# Side-chain substitutions in a minibinder against a Marivirga IPExxxVDY family protein

An exposed aromatic ring offers a binder a broad nonpolar surface, but covering it also brings the binder close to neighbouring polar groups, which give up water and need new partners. The site considered here, on an IPExxxVDY family protein from Marivirga, posed this problem: a helix displayed a phenylalanine and a tryptophan among polar residues, with a loop and a strand nearby. Every effect on binding described below, like every structure, was computed by a structure prediction model rather than measured.

The target sequence, possibly a single domain of the protein: MNKQLWQDTFSVDFQLLAISSPLADFQMAWHINEHAKFSLVRAKDHFIELKKGHFLNTSCFQHQTENISIKLLKNKLNESEGPQAFLIPEMKNIDYFLLIQDDTEELEILNVKSTLSKIKNVILVQILDANRLKSVVNLMT

The starting 63-residue binder: NMSKEEYFEKILAELGMDIESLMEEFGLDEEDIETLIEIVEGMSEEEALEWVKQFIKIMKGAQ

A model of the two together, with the target as the first chain:
């Protein structure tokens, strides 16, 4: 299928934060749990297909309840042979993405951004419009 | 004077673990272990034990 056609017809059902931080993935998950009171735990790695049946993966931490799904994804993919690959290659300077699906609408994205910005060693937290990312399909399961 | 690595090993031993078992169970490399060593270095034994228990809980939750 044409990649542009899928982007035109797909509706993103999550809110998106980008996090710049030197923290390791398990440190990031721990600090997010402490500050935002989530229960992120390590989940199966997030897999994507970059080219021609070539699959790569990256770490995934997930908070899952009946009504709320939150994923913490590392932008740098686990190493394979060759240059460093990224989940969202157009944003190589971002270290983590936090995807929030909240059916209750009780989580306010501005409050989550503010809370995460208080974490020591978090440099920047940005709210992104996922629909404007060329590589948004890489964030989808 | 106990080294920071020896301190981390002491904390793990209280939990019935060692560095090799931690690396094998959670797929951690040497850089990850150094990060963990540095995290607990500044903690009291009680704080370090609790932190490592939380870390293990986070890392086991996907399995």
């Amino acid at each position: 299928m044409n990649k542009q056609l899928w982007q035109d017809t797909f509706s993103v059902d999550f809110q998106l934060l980008a996090i710049s931080s030197p923290l390791a993935d398990f440190q990031m998950a721990w600090h997010i749990n402490e500050h935002a009171k989530f229960s992120l735990v390590r989940a199966k790695d997030h897999f994507i297909e970059l080219k021609k049946g070539h699959f790569l993966n990256t770490s995934c931490f997930q908070h899952q309840t009946e009504n709320i799904s939150i994923k913490l994804l590392k932008n740098k993919l686990n190493e394979s042979e060759g240059p460093q690959a990224f989940l969202i290659p157009e944003m190589k300077n971002i270290d983590y993405f936090l995807l929030i699906q909240d059916d209750t609408e009780e989580l306010e994205i501005l409050n989550v951004k503010s809370t995460l910005s208080k974490i020591k060693n978090v440099i920047l937290v940005q709210i992104l419009d996922a629909n404007r990312l060329k590589s948004v399909v890489n964030l989808m399961t | 004077n106990m080294s920071k690595e020896e301190y981390f090993e002491k904390i793990l031993a209280e939990l019935g673990m060692d560095i090799e078992s931690l690396m094998e169970e959670f797929g951690l490399d040497e850089e990850d272990i150094e990060t963990l060593i540095e995290i607990v270095e500044g903690m009291s034994e009680e704080e370090a034990l609790e932190w490592v228990k939380q870390f293990i809980k986070i890392m086991k939750g996907a399995q």

Initially, the binder's third helix laid D32, T35 and L36 against target F26, and T35 and I39 against target Q27. From its fourth helix, W51, Q54 and I58 met target W30, F55 met target F26, and I58 and M59 reached target F61. Target R42 touched binder M59 and was linked by backbone hydrogen bonds to I58 and the binder's own F26. Each candidate carried substitutions in the binder and was compared with the parent, the best design up to that point.

## Q to L at position 54 and A to V at position 62

With Q to L at position 54 and A to V at position 62, the modelled interface deteriorated. Binder Q54 had formed a hydrogen bond with target W30, which a leucine side chain cannot do, while A62, in the terminal loop, had no consistent contact. The candidate could not be placed reliably on the target, and neither substitution could be blamed individually.

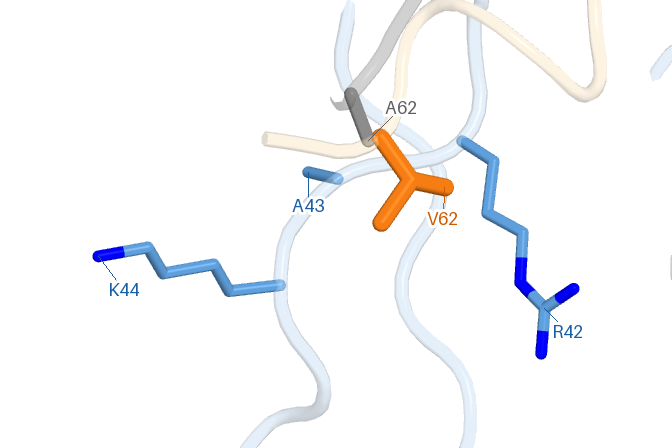
A to V at position 62 near target R42, A43 and K44, with the old side chain in gray, the new one in orange and target residues in blue. In every panel, a dashed line is a polar contact in that particular model; the text counts only contacts that most of the models share.

## I to T at position 39 and E to Y at position 50

Combining I to T at position 39 with E to Y at position 50 made predicted binding much stronger. Binder I39 had merely rested against target Q27, whereas T39 hydrogen-bonded to it. E50 had made no lasting contact, whereas Y50 hydrogen-bonded to target E34. Each new hydroxyl thus found a polar partner, which plausibly outweighed the loss of the bond from binder Q54 to target W30. The gain could not be divided between the substitutions, and both passed into the new parent.

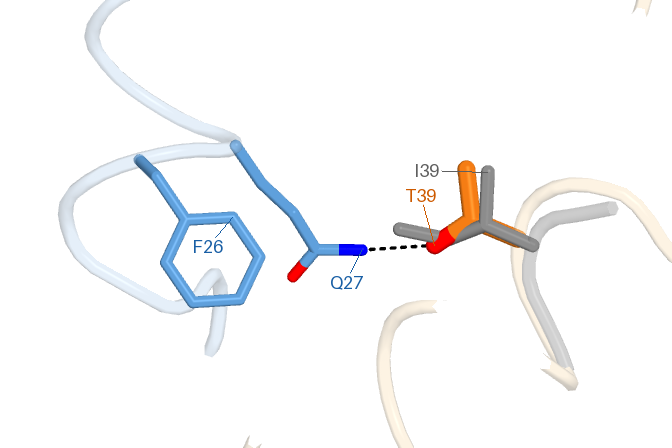
I to T at position 39, with target F26 and Q27.

## Q to R at position 54

The substitution of Q to R at position 54 was predicted to destabilize the complex greatly. Binder Q54 now only grazed target W30, yet replacing it left no dependable binding mode. A long, charged side chain may have been hard to accommodate beside the indole ring.

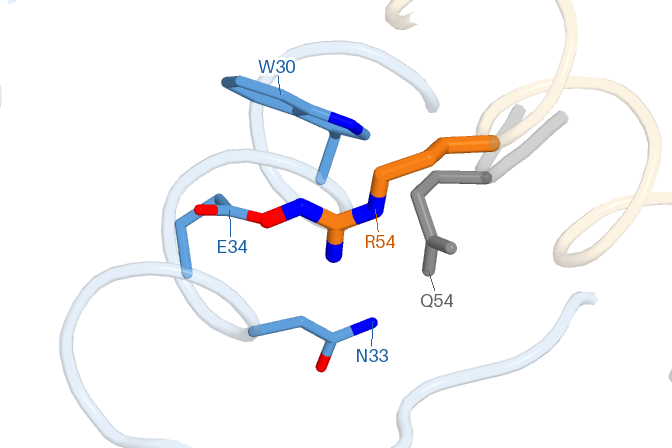
Q to R at position 54, with target W30, N33 and E34.

## F to M at position 55

A candidate with F to M at position 55 scored far below the parent. Binder F55 had lain against target F26, and with methionine the placement became uncertain. A flexible chain, although nonpolar, probably could not reproduce the rigid face that one aromatic ring offers another.

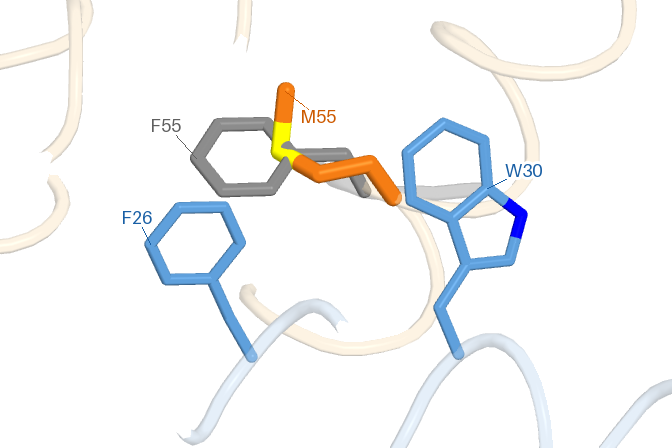
F to M at position 55, with target F26 and W30.

## Y to L at position 50

Predicted binding was much weaker after Y to L at position 50. Leucine lacks the ring and the hydroxyl with which binder Y50 had reached target E34, and no credible arrangement of the complex emerged. This suggested that the tyrosine mattered in its own right, without separating the roles of its two parts.

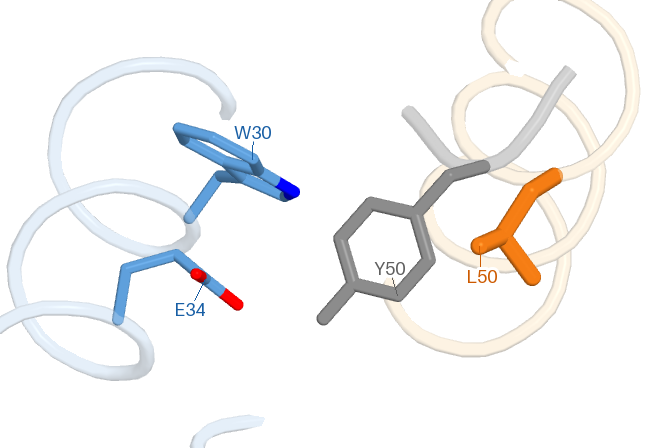
Y to L at position 50, with target W30 and E34.

## I to V at position 58

On changing I to V at position 58, the modelled interface deteriorated sharply. Binder I58 had nestled among target A29, W30 and F61 while sharing a main-chain hydrogen bond with target R42. Valine is only one carbon smaller, but the model could no longer position the binder with confidence, perhaps because this hollow needed a close fit.

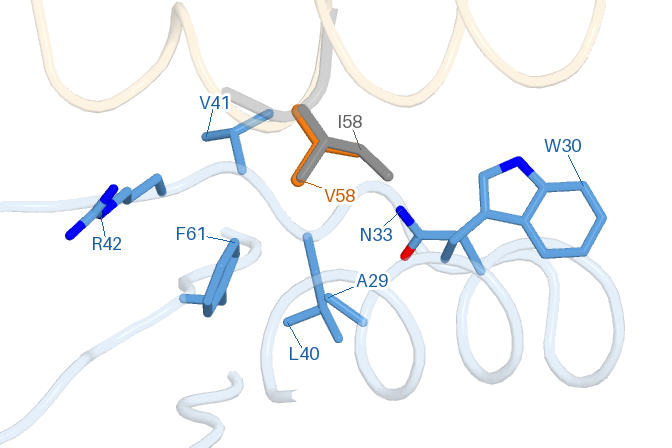
I to V at position 58, with target A29, W30, N33, L40, V41, R42 and F61.

## L to F at position 36

Substituting L to F at position 36 was predicted to be strongly destabilizing. Binder L36, on the third helix, had been one of several side chains surrounding target F26. The candidate had no trustworthy docking, and a likely reason was that a second ring took more room than this position allowed.

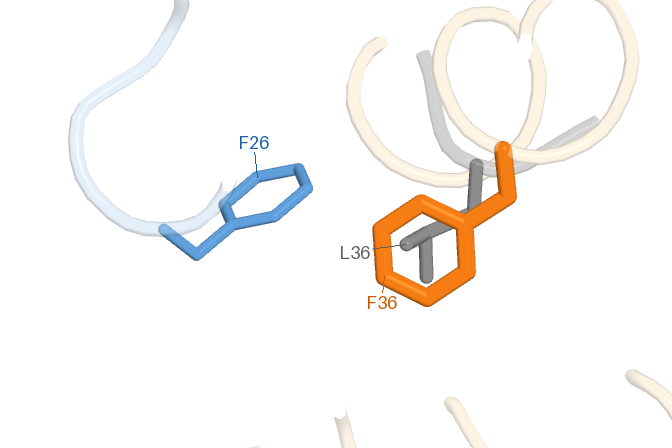
L to F at position 36, with target F26.

## L to N at position 36 and F to W at position 55

Together, L to N at position 36 and F to W at position 55 scored far below the parent. Both original binder residues had touched target F26. One became polar and the other bulkier, and either could have disrupted the nonpolar enclosure, but the unresolved binding mode did not distinguish them.

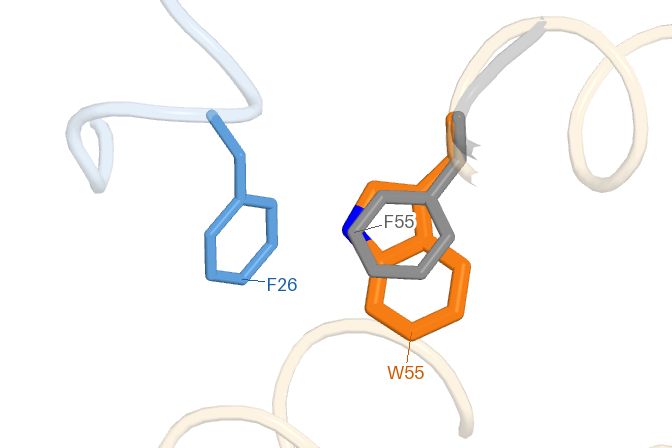
F to W at position 55, overlaid on the parent's pose, with target F26.

## W to I at position 51

With W to I at position 51, predicted binding became far weaker. Binder W51 had packed against target W30, and without it the model found no convincing placement. The small, branched isoleucine presumably could not supply the surface of an indole.

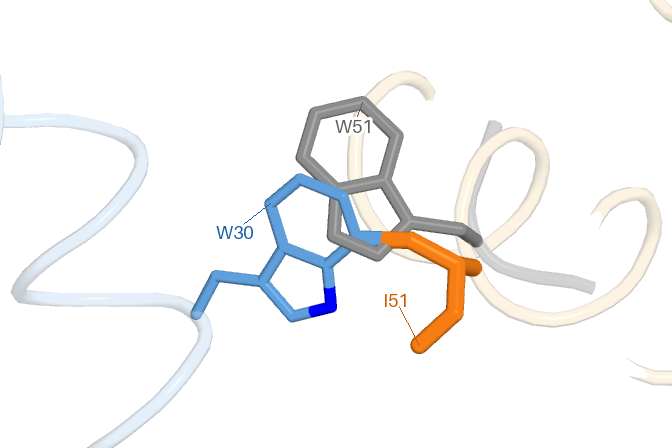
W to I at position 51, with target W30.

## A to P at position 62

The modelled interface improved with A to P at position 62. Binder A62 had only brushed target V41 and R42, whereas P62 settled against V41. Proline adds nonpolar surface and restricts the backbone, which may have held the terminal loop against the target. This candidate became the parent.

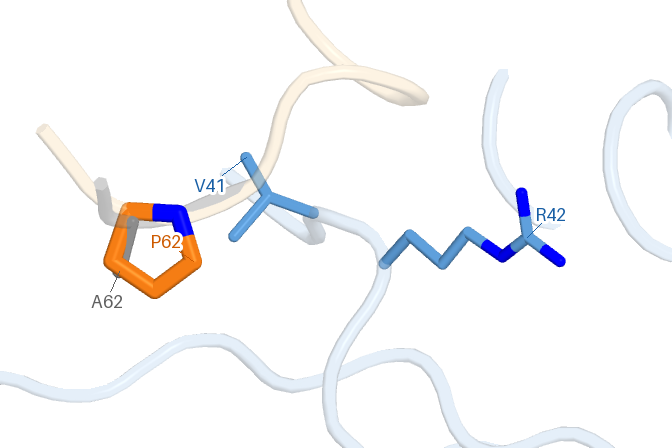
A to P at position 62, with target V41 and R42.

## S to E at position 3

A change of S to E at position 3 left predicted binding essentially unchanged. Neither residue, in the binder's opening loop, made a persistent contact with the target, so the added charge probably just faced solvent. The parent kept its serine.

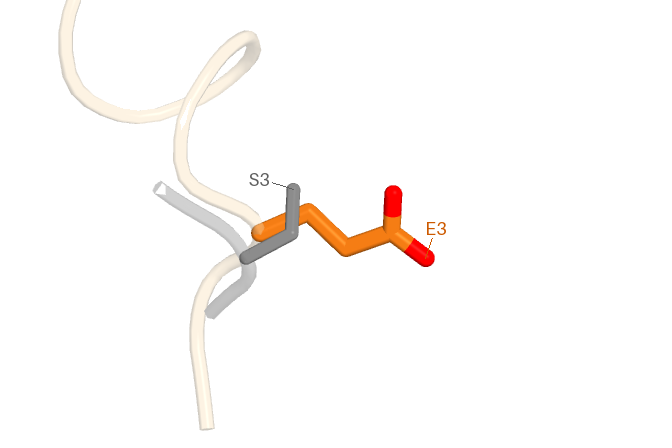
S to E at position 3, with no target residue close enough to be drawn.

## I to L at position 58

The candidate carrying I to L at position 58 scored far below the parent. Binder L58 retained the contacts with target A29, W30 and F61 and the main-chain bond to target R42, so the local contacts did not explain the result. Further along the helix, however, binder Y50 lost both its hydrogen bond and its packing with target E34. The different branching may have shifted the helix; with the valine result, this pointed to a need for isoleucine's particular shape.

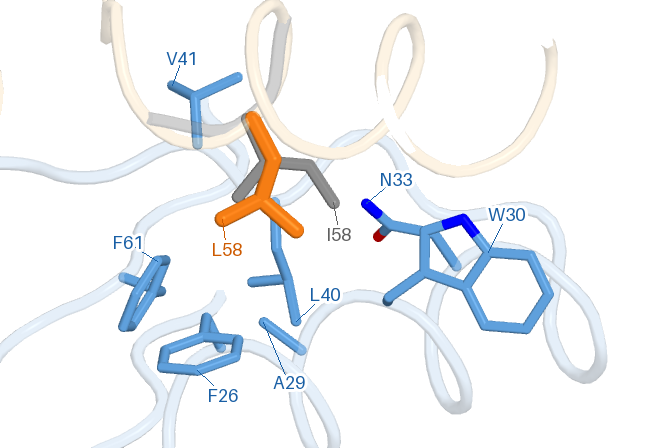
I to L at position 58, with target F26, A29, W30, N33, L40, V41 and F61.

## T to N at position 39

After T to N at position 39, the modelled interface deteriorated severely. Binder T39 had hydrogen-bonded to target Q27. Asparagine can also form hydrogen bonds, yet the complex had no well-defined geometry. Polarity alone seemed insufficient, and the short, branched shape that threonine shares with the original isoleucine may have mattered too.

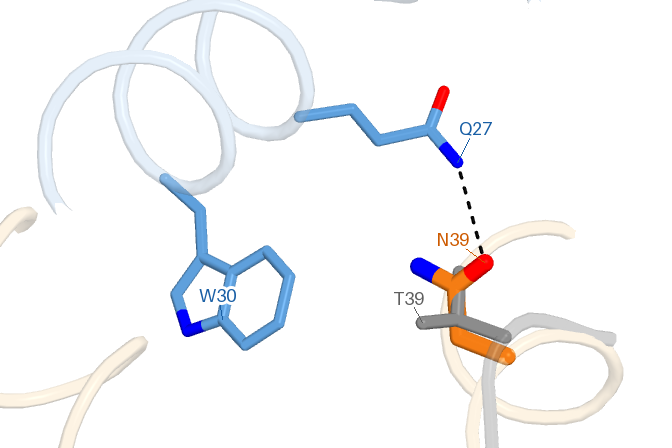
T to N at position 39, with target Q27 and W30.

## L to Q at position 36 and K to E at position 57

Pairing L to Q at position 36 with K to E at position 57 was predicted to destabilize the complex markedly. The first put an amide where binder L36 had covered target F26; the second reversed the charge of a residue that only skimmed target V41. The binder's placement was unreliable. Lost nonpolar contact was a plausible cause, though the charge reversal could not be excluded.

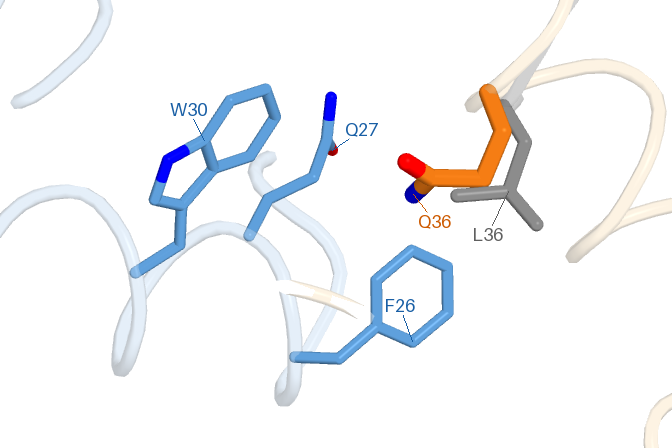
L to Q at position 36, overlaid on the parent's pose, with target F26, Q27 and W30.

## D to E at position 32 and K to A at position 57

Predicted binding was much weaker with D to E at position 32 and K to A at position 57. Binder E32 still touched target F26, but its longer side chain brought a negative charge close to target D25. A57, like the lysine, made only marginal contact with target V41. Repulsion between the carboxylates was a reasonable explanation, although removing the lysine's positive charge may also have contributed.

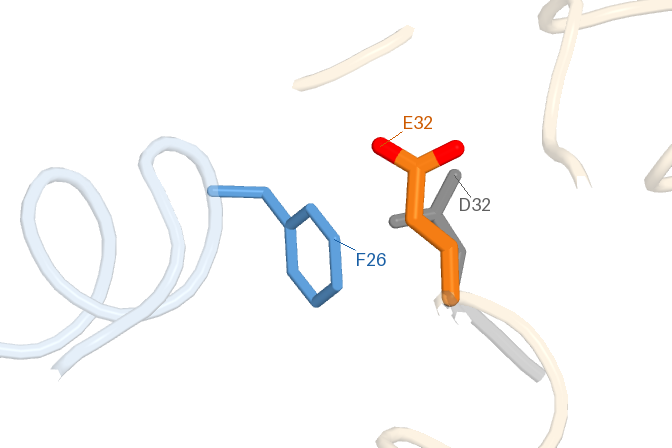
D to E at position 32, with target F26.

## L to A at position 36

A truncation of L to A at position 36 scored far below the parent. Binder A36 no longer held contact with target F26. Elsewhere, binder W51 gained contact with that ring and Y50 with target W30, but these additions apparently did not compensate for the gap left by the leucine.

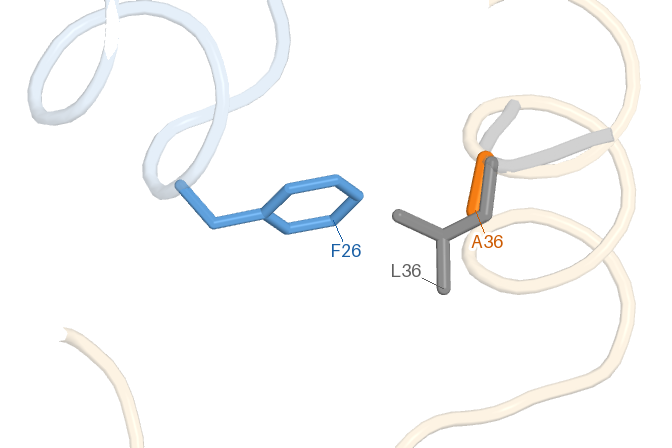
L to A at position 36, with target F26.

## L to V at position 36

The substitution of L to V at position 36 was predicted to stabilize the complex, and this candidate became the parent. Binder V36 packed against target F26 as leucine had, so the contacts alone did not account for the gain. Taken with phenylalanine, alanine and the two amides, the result suggested a preference for a compact nonpolar group just long enough to reach the ring.

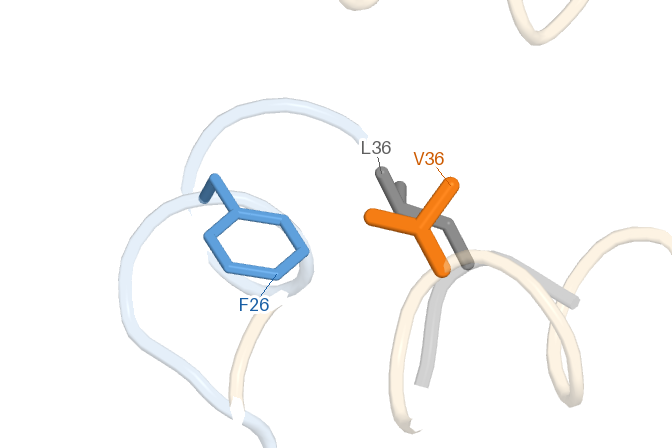
L to V at position 36, with target F26.

## Q to N at position 54 and K to R at position 57

With Q to N at position 54 and K to R at position 57, the modelled interface improved. Binder Q54 had made only glancing contact with target W30 and E34, whereas N54 packed on W30. Binder Y50 also gained contact with that tryptophan, and W51 a backbone hydrogen bond to it. R57 remained at the fringe of target V41. The shorter amide may have let the fourth helix sit closer, but neither substitution was tested alone. Both were carried forward.

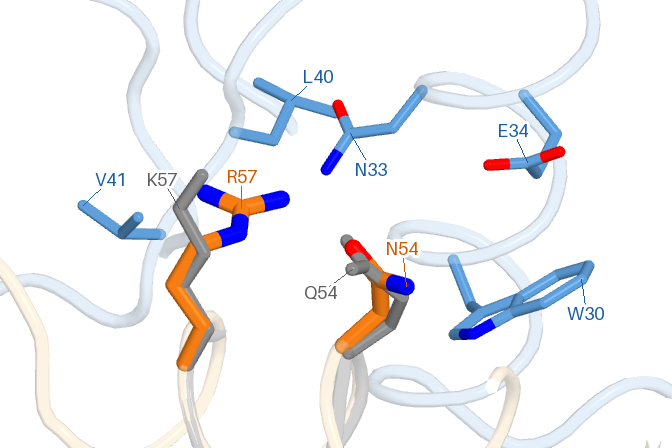
Q to N at position 54 and K to R at position 57, with target W30, N33, E34, L40 and V41.

## G to E at position 27 and I to V at position 33

Introducing G to E at position 27 and I to V at position 33 gave a candidate that scored level with the parent. Binder G27, in a loop, had no regular partner, while E27 formed a salt bridge with target R42. Position 33 had no stable target contact with either residue. The ion pair may have repaid little more than the cost of shedding water, or the valine may have offset it. Neither substitution was retained.

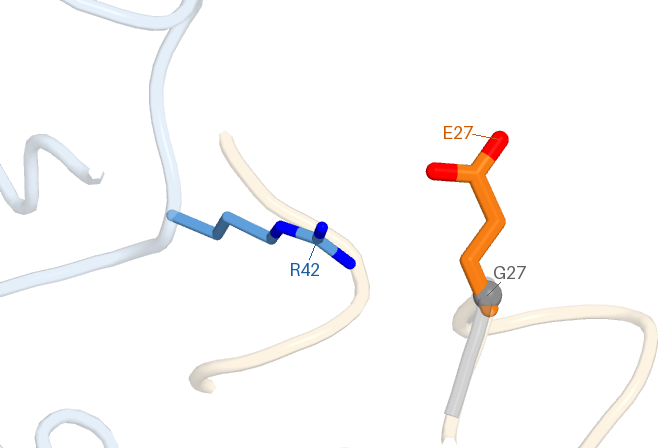
G to E at position 27, with target R42.

## The resulting design and the preferences of the site

The best design overall carried V36, T39, Y50, N54, R57 and P62. It scored far above the starting binder, and its interface was predicted with confidence.

Its sequence: NMSKEEYFEKILAELGMDIESLMEEFGLDEEDIETVIETVEGMSEEEALYWVKNFIRIMKGPQ

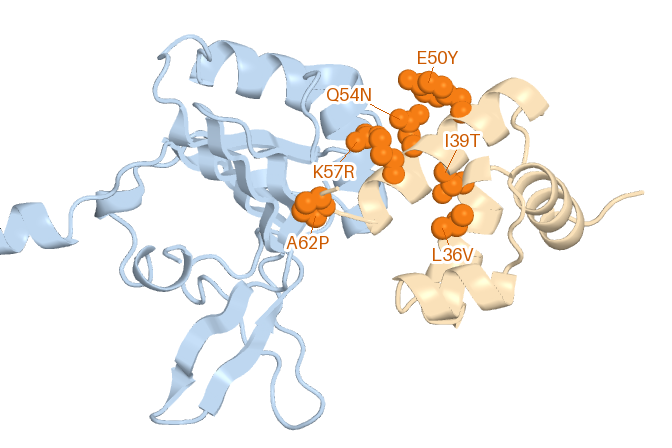
The whole final complex, with the target in pale blue, the binder in pale orange and the side chains that differ from the start as orange spheres.

The predictions favored a closely fitted surface around the target's two helical aromatic residues. Against target F26, they favored a compact nonpolar valine at binder position 36 and phenylalanine at 55, alongside D32 and T35. Around target W30, they favored tryptophan at 51 and isoleucine at 58, which also met target A29 and F61; a short asparagine at 54 fitted there too, though it was tested only together with R57. At the polar margins, the preferred binder residues were hydroxyl-bearing, T39 for target Q27 and Y50 for target E34. Binder P62 covered target V41, while M59 and the backbone bonds from binder F26 and I58 held target R42.

The predictions argued against an aromatic or very small residue at binder position 36, against smaller or differently shaped replacements at 39, 50, 51, 55 and 58, and against arginine at 54. With less certainty, since these substitutions came in pairs, they also disfavored amides at 36, removal of the positive charge at 57 and an acidic side chain extended toward target D25.